# Changing an antibody against a DUF1918 domain

The binder covers a patch of short strands and proline-rich loops on its target, a DUF1918 domain-containing protein from Actinomycetes. The binder is an antibody Fv, numbered sequentially along each chain.

Target: MKAQPGDWLIVERGDVDHHARRGRIEEVRGPDGTPPFVVQWSDSDHTVLVAPGPDAHVLTEAEATKSR

Starting design: VH: QVQLVQSGAEVKKPGASVKVSCKASGYTFTNSFINWVRQAPGQGLEWMGLIYPAYGYTNYAQKLQGRVTMTTDTSTSTAYMELRSLRSDDTAVYYCARGLYTPYSDYWGQGTLVTVSS VL: DIQMTQSPSSLSASVGDRVTITCKASQNIRNILGWYQQKPGKAPKRLIYSADYLDSGVPSRFSGSGSGTEFTLTISNLQPEDFATYYCQQVYSTDFTFGQGTKLEIK

Computed backbone of the complex, before any changes:
């Protein structure tokens, strides 16, 4: 999994309350675009360092806009 | 059941190194952070650093940079913390703790007492 | 790094009381703060993450609030098992500092 700042992390079943979540990737802390990511969740003012699970994937801003 | 089982207590002299192990079970080892936290006798908690096994990402507390190394062996689901150039003020209980998806520690090991004395 | 300052350092209270413990960050950490409980000779236990999200199995008499630089842990209707030391921790920056702790003792 690789990302850039401005990409979106999509979690199909949210860790906290089992809802699907979208979060803006603000930072990439791993080398060469790899996790972990600093993510701001769109459903809250929640920003946190995330180790993405198997139910997560990355979309570019263009892909995220197009998918909806 | 999530479990983190740490290696036994150690007594070291100043200038030596110590390596504490933390064997994880009951979850997918590579999907979580492992934090290391220490507590000197009668004192508060001190975060030492973390490792993300899936990508080998490490992040160490600034005051410990250059003295600490955190590694994993994914084949045995075991995390290791090595602290070098030990001083008497490194005497503490050392904990490993899981952070599932985030660094907030949800399951903790039993702690490992490391005593540094001449 | 970010300094986390807890107050009070210790307090005495009775079963049934309501107590408030505060944690102040040296800079804005949004809501990226956890609360932990530790009893003597035991590993810490997570109570709250993200300032106000109660962990599974933690009694509802525990609550967290705050954002930015000031955060509180409130324990209502104190029970005998709540007498412990409480720590806040920020995981906002790259150096995930704890507060110095607040010891809650039975009066």
């Amino acid at each position: 999994m690789k990302a850039q700042p401005g990409d979106w992390l999509i979690v199909e079943r949210g860790d906290v309350d089992h809802h699907a979540r979208r979060g803006r990737i603000e930072e990439v802390r791993g080398p060469d675009g790899t996790p972990p990511f600093v993510v701001q969740w769109s459903d809250s003012d929640h920003t946190v360092l995330v180790a993405p699970g198997p139910d997560a994937h990355v979309l570019t801003e263009a892909e995220a806009t197009k998918s909806r | 059941q999530v479990q983190l089982v740490q290696s036994g207590a150690e007594v070291k002299k100043p200038g030596a190194s110590v390596k504490v192990s933390c064997k994880a079970s009951g979850y997918t080892f590579t999907n979580s952070f492992i934090n290391w936290v220490r507590q000197a006798p009668g004192q508060g908690l001190e975060w030492m650093g973390l490792i993300y096994p899936a990508y080998g990402y490490t992040n160490y507390a600034q005051k410990l940079q250059g003295r600490v190394t955190m590694t994993t062996d994914t084949s045995t689901s075991t995390a290791y913390m090595e602290l070098r150039s030990l001083r008497s003020d490194d005497t503490a209980v050392y904990y490993c703790a899981r952070g599932l998806y985030t660094p907030y520690s949800d399951y903790w090991g039993q702690g490992t007492l490391v005593t540094v004395s001449s | 790094d970010i300094q986390m300052t807890q107050s009070p350092s210790s307090l005495s209270a009775s079963v049934g009381d309501r107590v408030t413990i505060t944690c102040k960050a040296s800079q804005n950490i949004r809501n990226i703060l956890g609360w932990y409980q530790q009893k003597p000779g035991k590993a810490p236990k997570r109570l709250i993450y993200s300032a106000d999200y109660l962990d599974s199995g933690v009694p509802s008499r525990f609550s967290g609030s705050g954002s930015g630089t000031e955060f509180t842990l409130t324990i209502s209707n104190l029970q005998p098992e709540d007498f412990a030391t409480y720590y806040c921790q920020q995981v906002y920056s790259t150096d995930f500092t704890f507060g110095q702790g607040t010891k809650l003792e039975i009066k």

Every structure and every effect on binding here is a computed prediction, not a measurement. Each design is made from, and compared with, the best so far, called the baseline.

## Heavy-chain Y101->F and light-chain N31->S

Do heavy-chain Y101->F and light-chain N31->S compromise recognition of the target? No, predicted recognition is about the same, and neither is kept.

In CDR-H3, Y101 lies against target D15 and G53. Lacking the hydroxyl, F101 settles among the nonpolar target residues V11, W41, V50, A51 and P52, keeping its backbone hydrogen bond to A51. In CDR-L1, serine nearly loses asparagine's contact with target H46. The changes may offset each other, or both may matter little here.

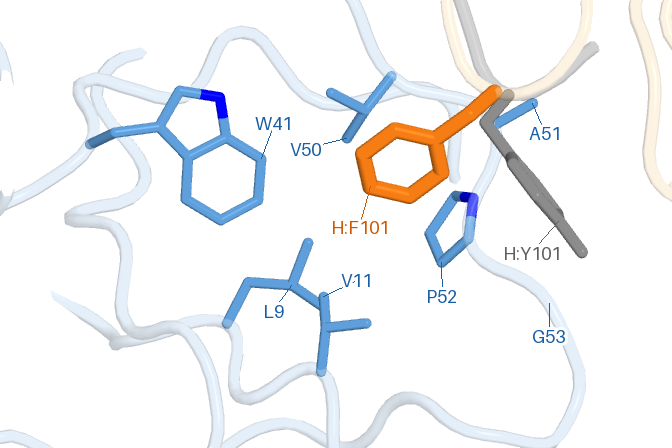
Heavy-chain Y101->F, old side chain gray and new orange, with target residues including V11, W41 and V50 in blue. These views use one predicted model apiece and draw its polar contacts as dashes; the text counts only contacts that most of the models share.

## Heavy-chain N31->Y and light-chain S50->R

How would heavy-chain N31->Y with light-chain S50->R change the interaction? It is predicted to strengthen, and both changes enter the baseline.

In CDR-H1, N31 only grazes the target, whereas tyrosine lies on target G53 and P54, a suitable surface for a flat ring. In CDR-L2, arginine meets target H46, as serine does. Heavy-chain Y104 gains a hydrogen bond to H46, and light-chain N31 gains one to the target D45 backbone. This design cannot apportion the credit.

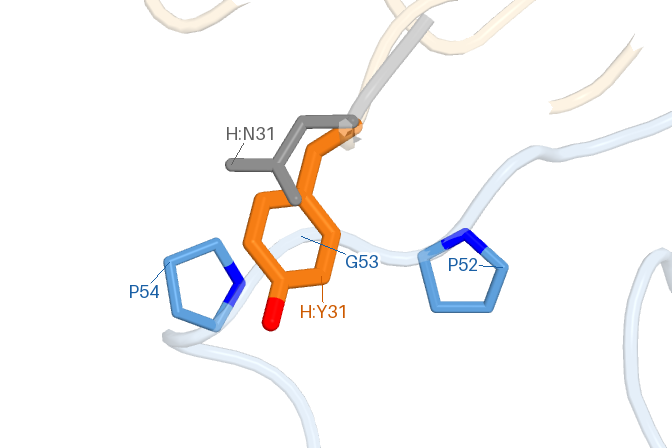
Heavy-chain N31->Y with target P52, G53 and P54.

## Heavy-chain F33->Y and light-chain V91->I

Which way does binding move with heavy-chain F33->Y and light-chain V91->I? Sharply downward in the prediction, so the baseline stands.

F33, in CDR-H1, rests on the nonpolar target residues P36, L49, V50 and A51, while V91, in CDR-L3, makes no lasting contact. The variant cannot be placed reliably on the target. Either the added hydroxyl or the bulkier isoleucine could be responsible.

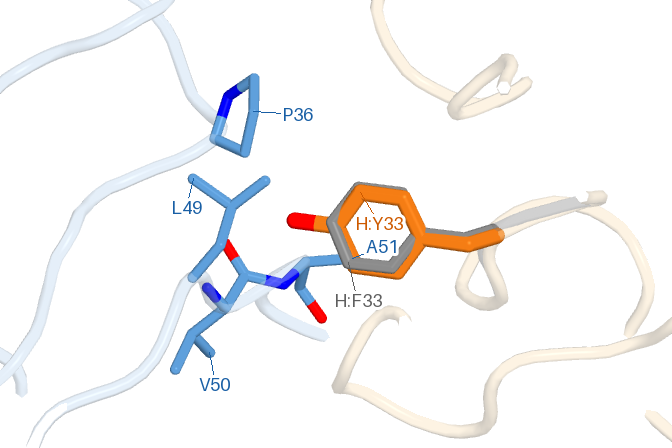
Heavy-chain F33->Y laid onto the baseline pose, with target P36, L49, V50 and A51.

## Heavy-chain Y57->R and light-chain S93->L

How should heavy-chain Y57->R with light-chain S93->L rank against the baseline? Far below it in predicted binding, and both are dropped.

Y57, in CDR-H2, covers target R29, G30 and P36, and S93, in CDR-L3, brushes R29. Arginine would remove the ring and bring like charges together. That is a plausible cause, but the variant's placement is uncertain and leucine may contribute.

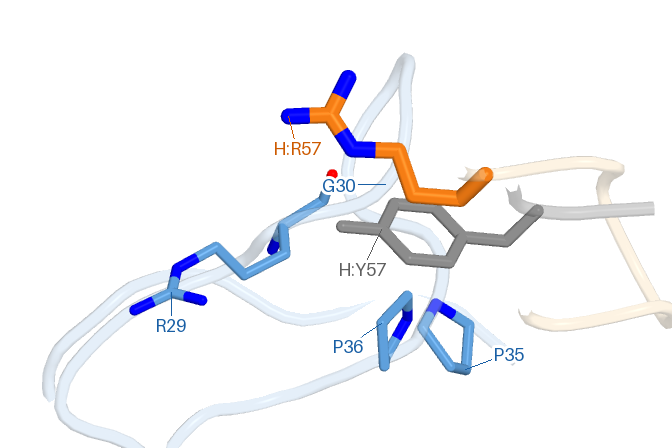
Heavy-chain Y57->R with target R29, G30, P35 and P36.

## Light-chain S93->Y

Does light-chain S93->Y compromise recognition? No, modelled recognition is essentially unaffected, and serine stays.

Either side chain only skims target R29, although neighbouring light-chain T94 loses its contact there. The position seems to have room for a ring but little to offer it.

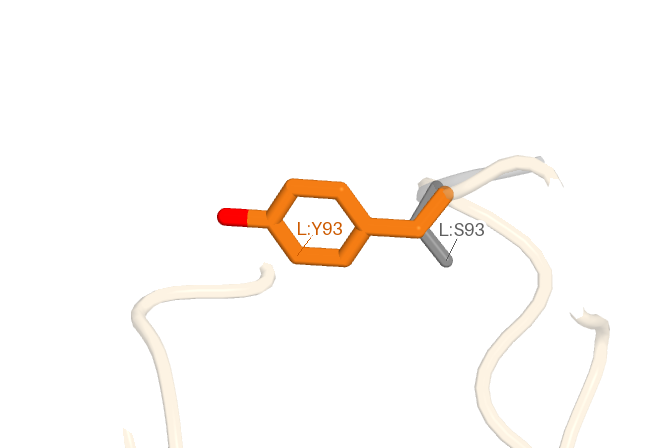
Light-chain S93->Y, with no target residue near enough to draw.

## Heavy-chain Y101->F

How would heavy-chain Y101->F alone change the interaction? It is expected to strengthen it, and F101 is carried forward.

In this baseline, Y101 offers only its backbone hydrogen bond to target A51. Phenylalanine keeps that bond and nestles against target W41, V50 and A51, a patch that probably prefers a ring without a polar tip. The earlier tie could reflect the accompanying light-chain change or the different baseline.

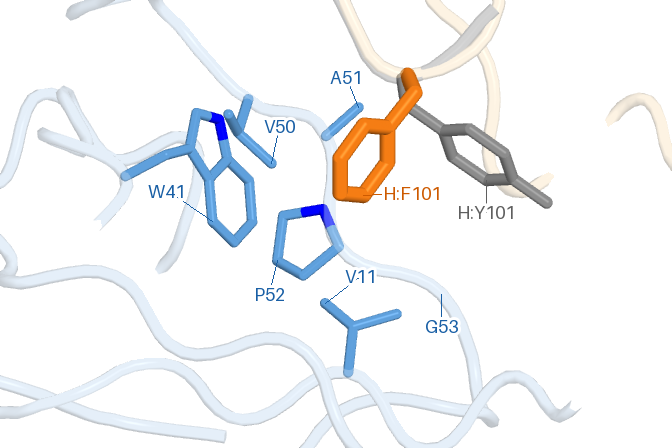
Heavy-chain Y101->F with target residues including W41, V50 and A51.

## Heavy-chain T102->V and light-chain N31->D

In which direction do heavy-chain T102->V and light-chain N31->D move binding? Downward: predicted binding deteriorates, and neither is kept.

Valine touches target V48 from CDR-H3, as threonine does. Light-chain N31 hydrogen-bonds to target D45 and H46, but aspartate keeps only the H46 bond, perhaps because D45 repels it. Heavy-chain Y104 also loses its hold on H46, while light-chain R50 gains a bond there. Neither change can be blamed alone.

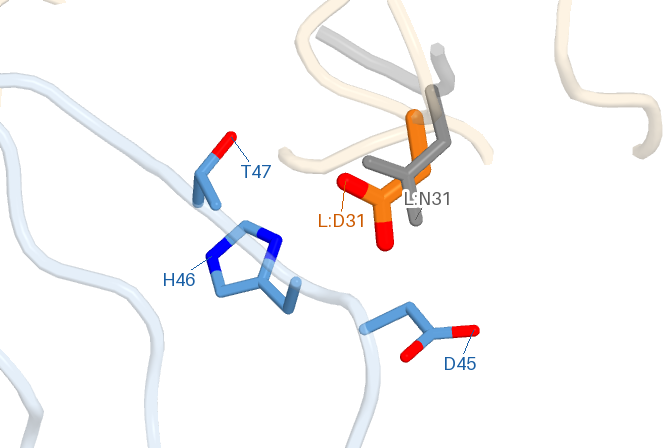
Light-chain N31->D with target D45, H46 and T47.

## Light-chain R50->S

Where should light-chain R50->S rank? Below the baseline in computed binding, so arginine stays.

Serine still touches target H46, but heavy-chain Y104 and light-chain N31 lose their hydrogen bonds to it. This reversal isolates a benefit of arginine, which may work by supporting the polar contacts around the histidine.

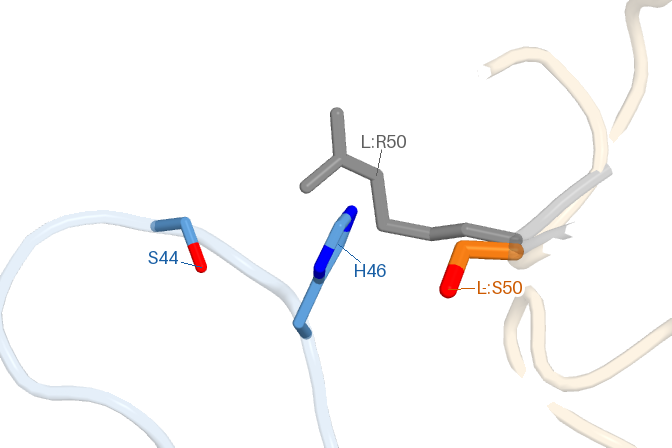
Light-chain R50->S with target S44 and H46.

## Heavy-chain T102->S

Does heavy-chain T102->S compromise recognition? Yes, predicted recognition suffers, and threonine is retained.

Both residues contact target V48, but with serine, light-chain F96 loses contact with target L49. Threonine's branched side chain may help shape CDR-H3, though the contacts do not establish a cause.

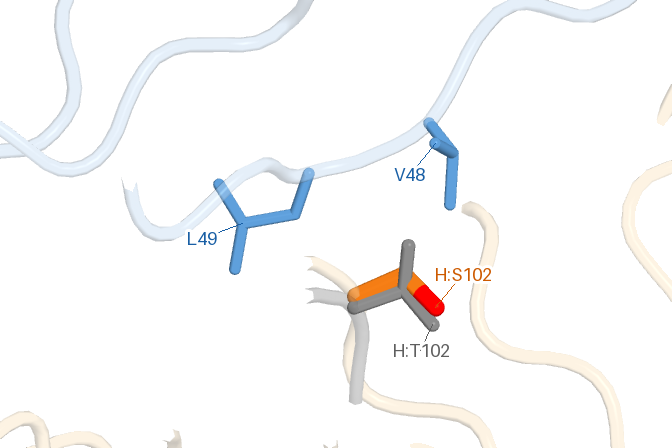
Heavy-chain T102->S with target V48 and L49.

## Heavy-chain Y57->D

How would heavy-chain Y57->D change the interaction? It is predicted to weaken it greatly, and the baseline holds.

No dependable arrangement of the complex emerges. Aspartate might seem a partner for target R29, but it cannot cover R29, G30 and P36 as tyrosine does. Designs with either charge here fare badly, which suggests that the ring's broad surface is what matters.

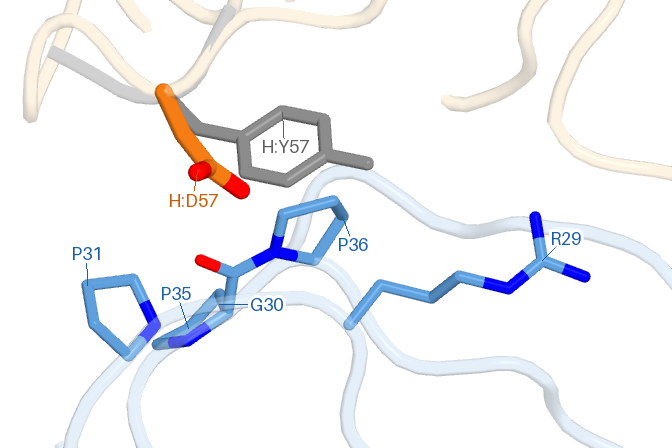
Heavy-chain Y57->D laid onto the baseline pose, with target residues including R29, G30 and P36.

## Light-chain Y92->P and F96->W

Which way does binding shift with light-chain Y92->P and F96->W? Steeply downward, by prediction, and both are discarded.

In CDR-L3, Y92 hardly reaches target R29, while F96 leans on target L49. Proline could distort the loop and tryptophan could crowd the interface, but the modelled complex is too uncertain to tell.

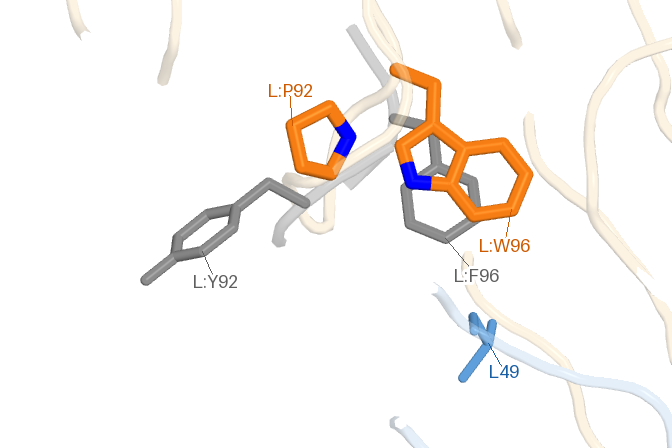
Light-chain F96->W and Y92->P with target L49.

## Heavy-chain F33->Y

How should heavy-chain F33->Y alone rank? Far below the baseline in predicted binding, so phenylalanine remains.

One added hydroxyl is enough to leave the antibody without a reliable placement. The nonpolar surface of target P36, L49, V50 and A51 probably offers it neither room nor a hydrogen-bond partner. This change could also account for the earlier loss alongside light-chain V91->I.

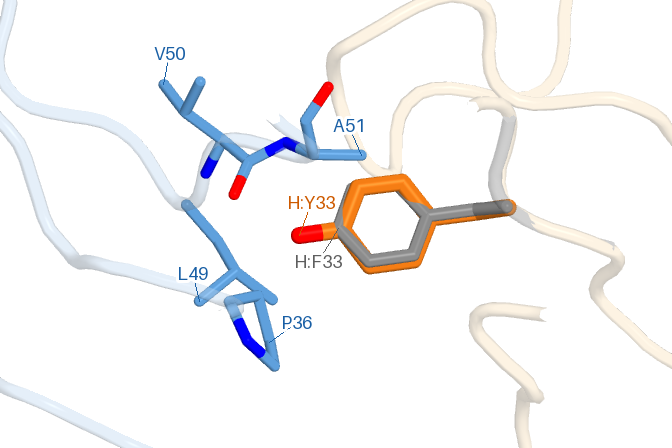
Heavy-chain F33->Y overlaid on the baseline pose, with target P36, L49, V50 and A51.

## Heavy-chain L100->G

Does heavy-chain L100->G compromise recognition? No, predicted recognition improves, and glycine joins the baseline.

Leucine has no consistent target contact, glycine only grazes target A51, and light-chain F96 loses its contact with target L49. These contacts do not explain the gain. Glycine may let CDR-H3 adopt a more comfortable backbone shape.

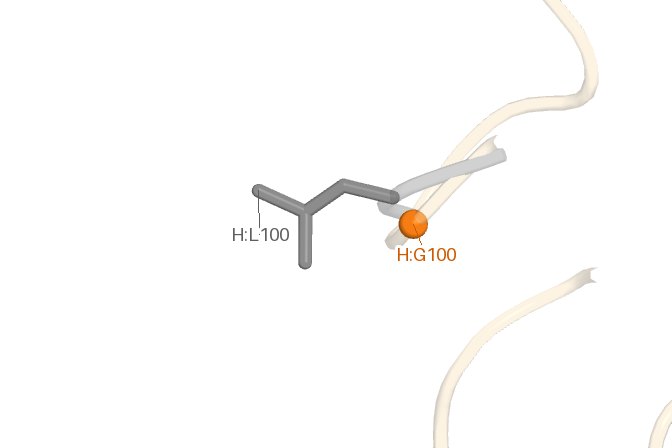
Heavy-chain L100->G, with no target residue near enough to draw.

## Light-chain Y53->D

How would light-chain Y53->D change the interaction? It is expected to make little difference, and it is not kept.

Neither residue at this CDR-L2 position holds a steady contact with the target. Light-chain R50 comes near the like-charged target R21, with no evident net cost.

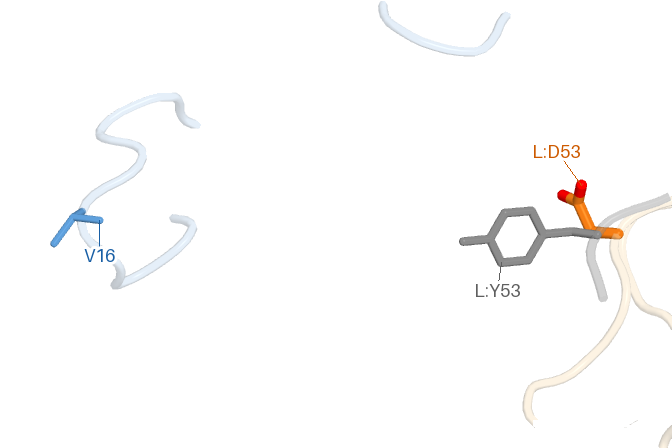
Light-chain Y53->D with target V16.

## Light-chain N31->T

In which direction does light-chain N31->T move binding? Neither way appreciably in the prediction, so asparagine stays.

Asparagine hydrogen-bonds to target H46 and the D45 backbone, whereas threonine merely brushes H46. These bonds seem dispensable here, perhaps because water can replace them at little cost.

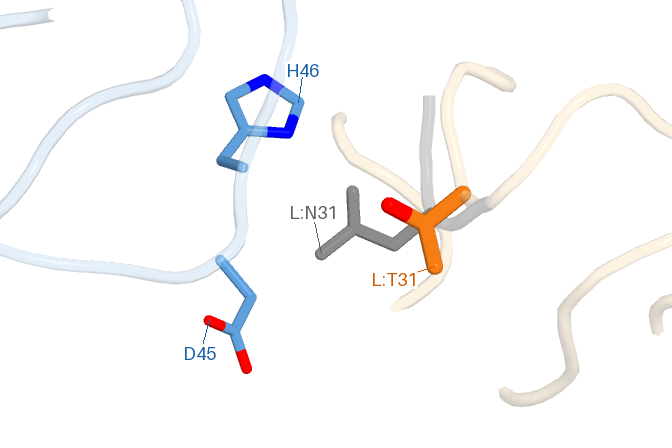
Light-chain N31->T with target D45 and H46.

## Light-chain R50->S and Y53->D

Where should light-chain R50->S with Y53->D rank? About level with the baseline in predicted binding, and the pair is not adopted.

Serine keeps arginine's contact with target H46. Light-chain N31 loses its hydrogen bond to that histidine, but D53 forms one where tyrosine makes no contact. This may compensate for losing arginine, although the baseline has also gained heavy-chain G100 since the design with R50->S alone.

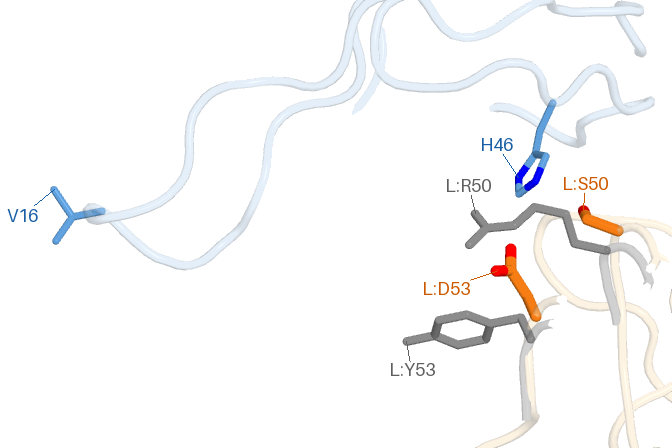
Light-chain R50->S and Y53->D with target V16 and H46.

## The resulting design

The best design carries heavy-chain N31->Y, L100->G and Y101->F with light-chain S50->R. Its predicted binding is far better than the starting design's, with moderate confidence in the modelled interface.

Final design: VH: QVQLVQSGAEVKKPGASVKVSCKASGYTFTYSFINWVRQAPGQGLEWMGLIYPAYGYTNYAQKLQGRVTMTTDTSTSTAYMELRSLRSDDTAVYYCARGGFTPYSDYWGQGTLVTVSS VL: DIQMTQSPSSLSASVGDRVTITCKASQNIRNILGWYQQKPGKAPKRLIYRADYLDSGVPSRFSGSGSGTEFTLTISNLQPEDFATYYCQQVYSTDFTFGQGTKLEIK

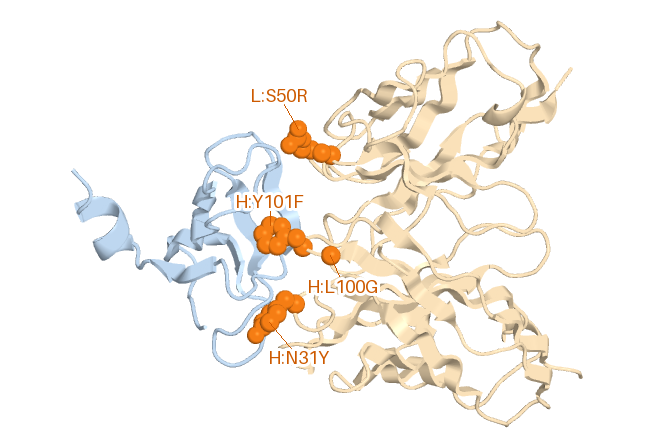
The final complex, target pale blue and binder pale orange, with side chains that differ from the start as orange spheres.

## What this target wants from a binder

The predictions favor heavy-chain aromatic rings on the target's nonpolar strand and loop surfaces. Heavy-chain positions 33 and 101 prefer phenylalanine to tyrosine, the first against target P36 and L49 to A51, the second against target W41, V50 and A51. Heavy-chain position 57 favors tyrosine over target R29, G30 and P36. Heavy-chain Y31, Y52 and Y55 also cover target prolines, though their individual contributions are untested. In CDR-H3, glycine does better than leucine at 100, and threonine better than serine at 102.

Around target H46, the predictions favor polar partners, with light-chain R50 or, about equally, S50 paired with D53. Light-chain R30 retains a salt bridge to target E26, also untested.

The clearest changes to avoid are a hydroxyl on heavy-chain F33, a charged residue in place of heavy-chain Y57, and light-chain Y92->P combined with F96->W.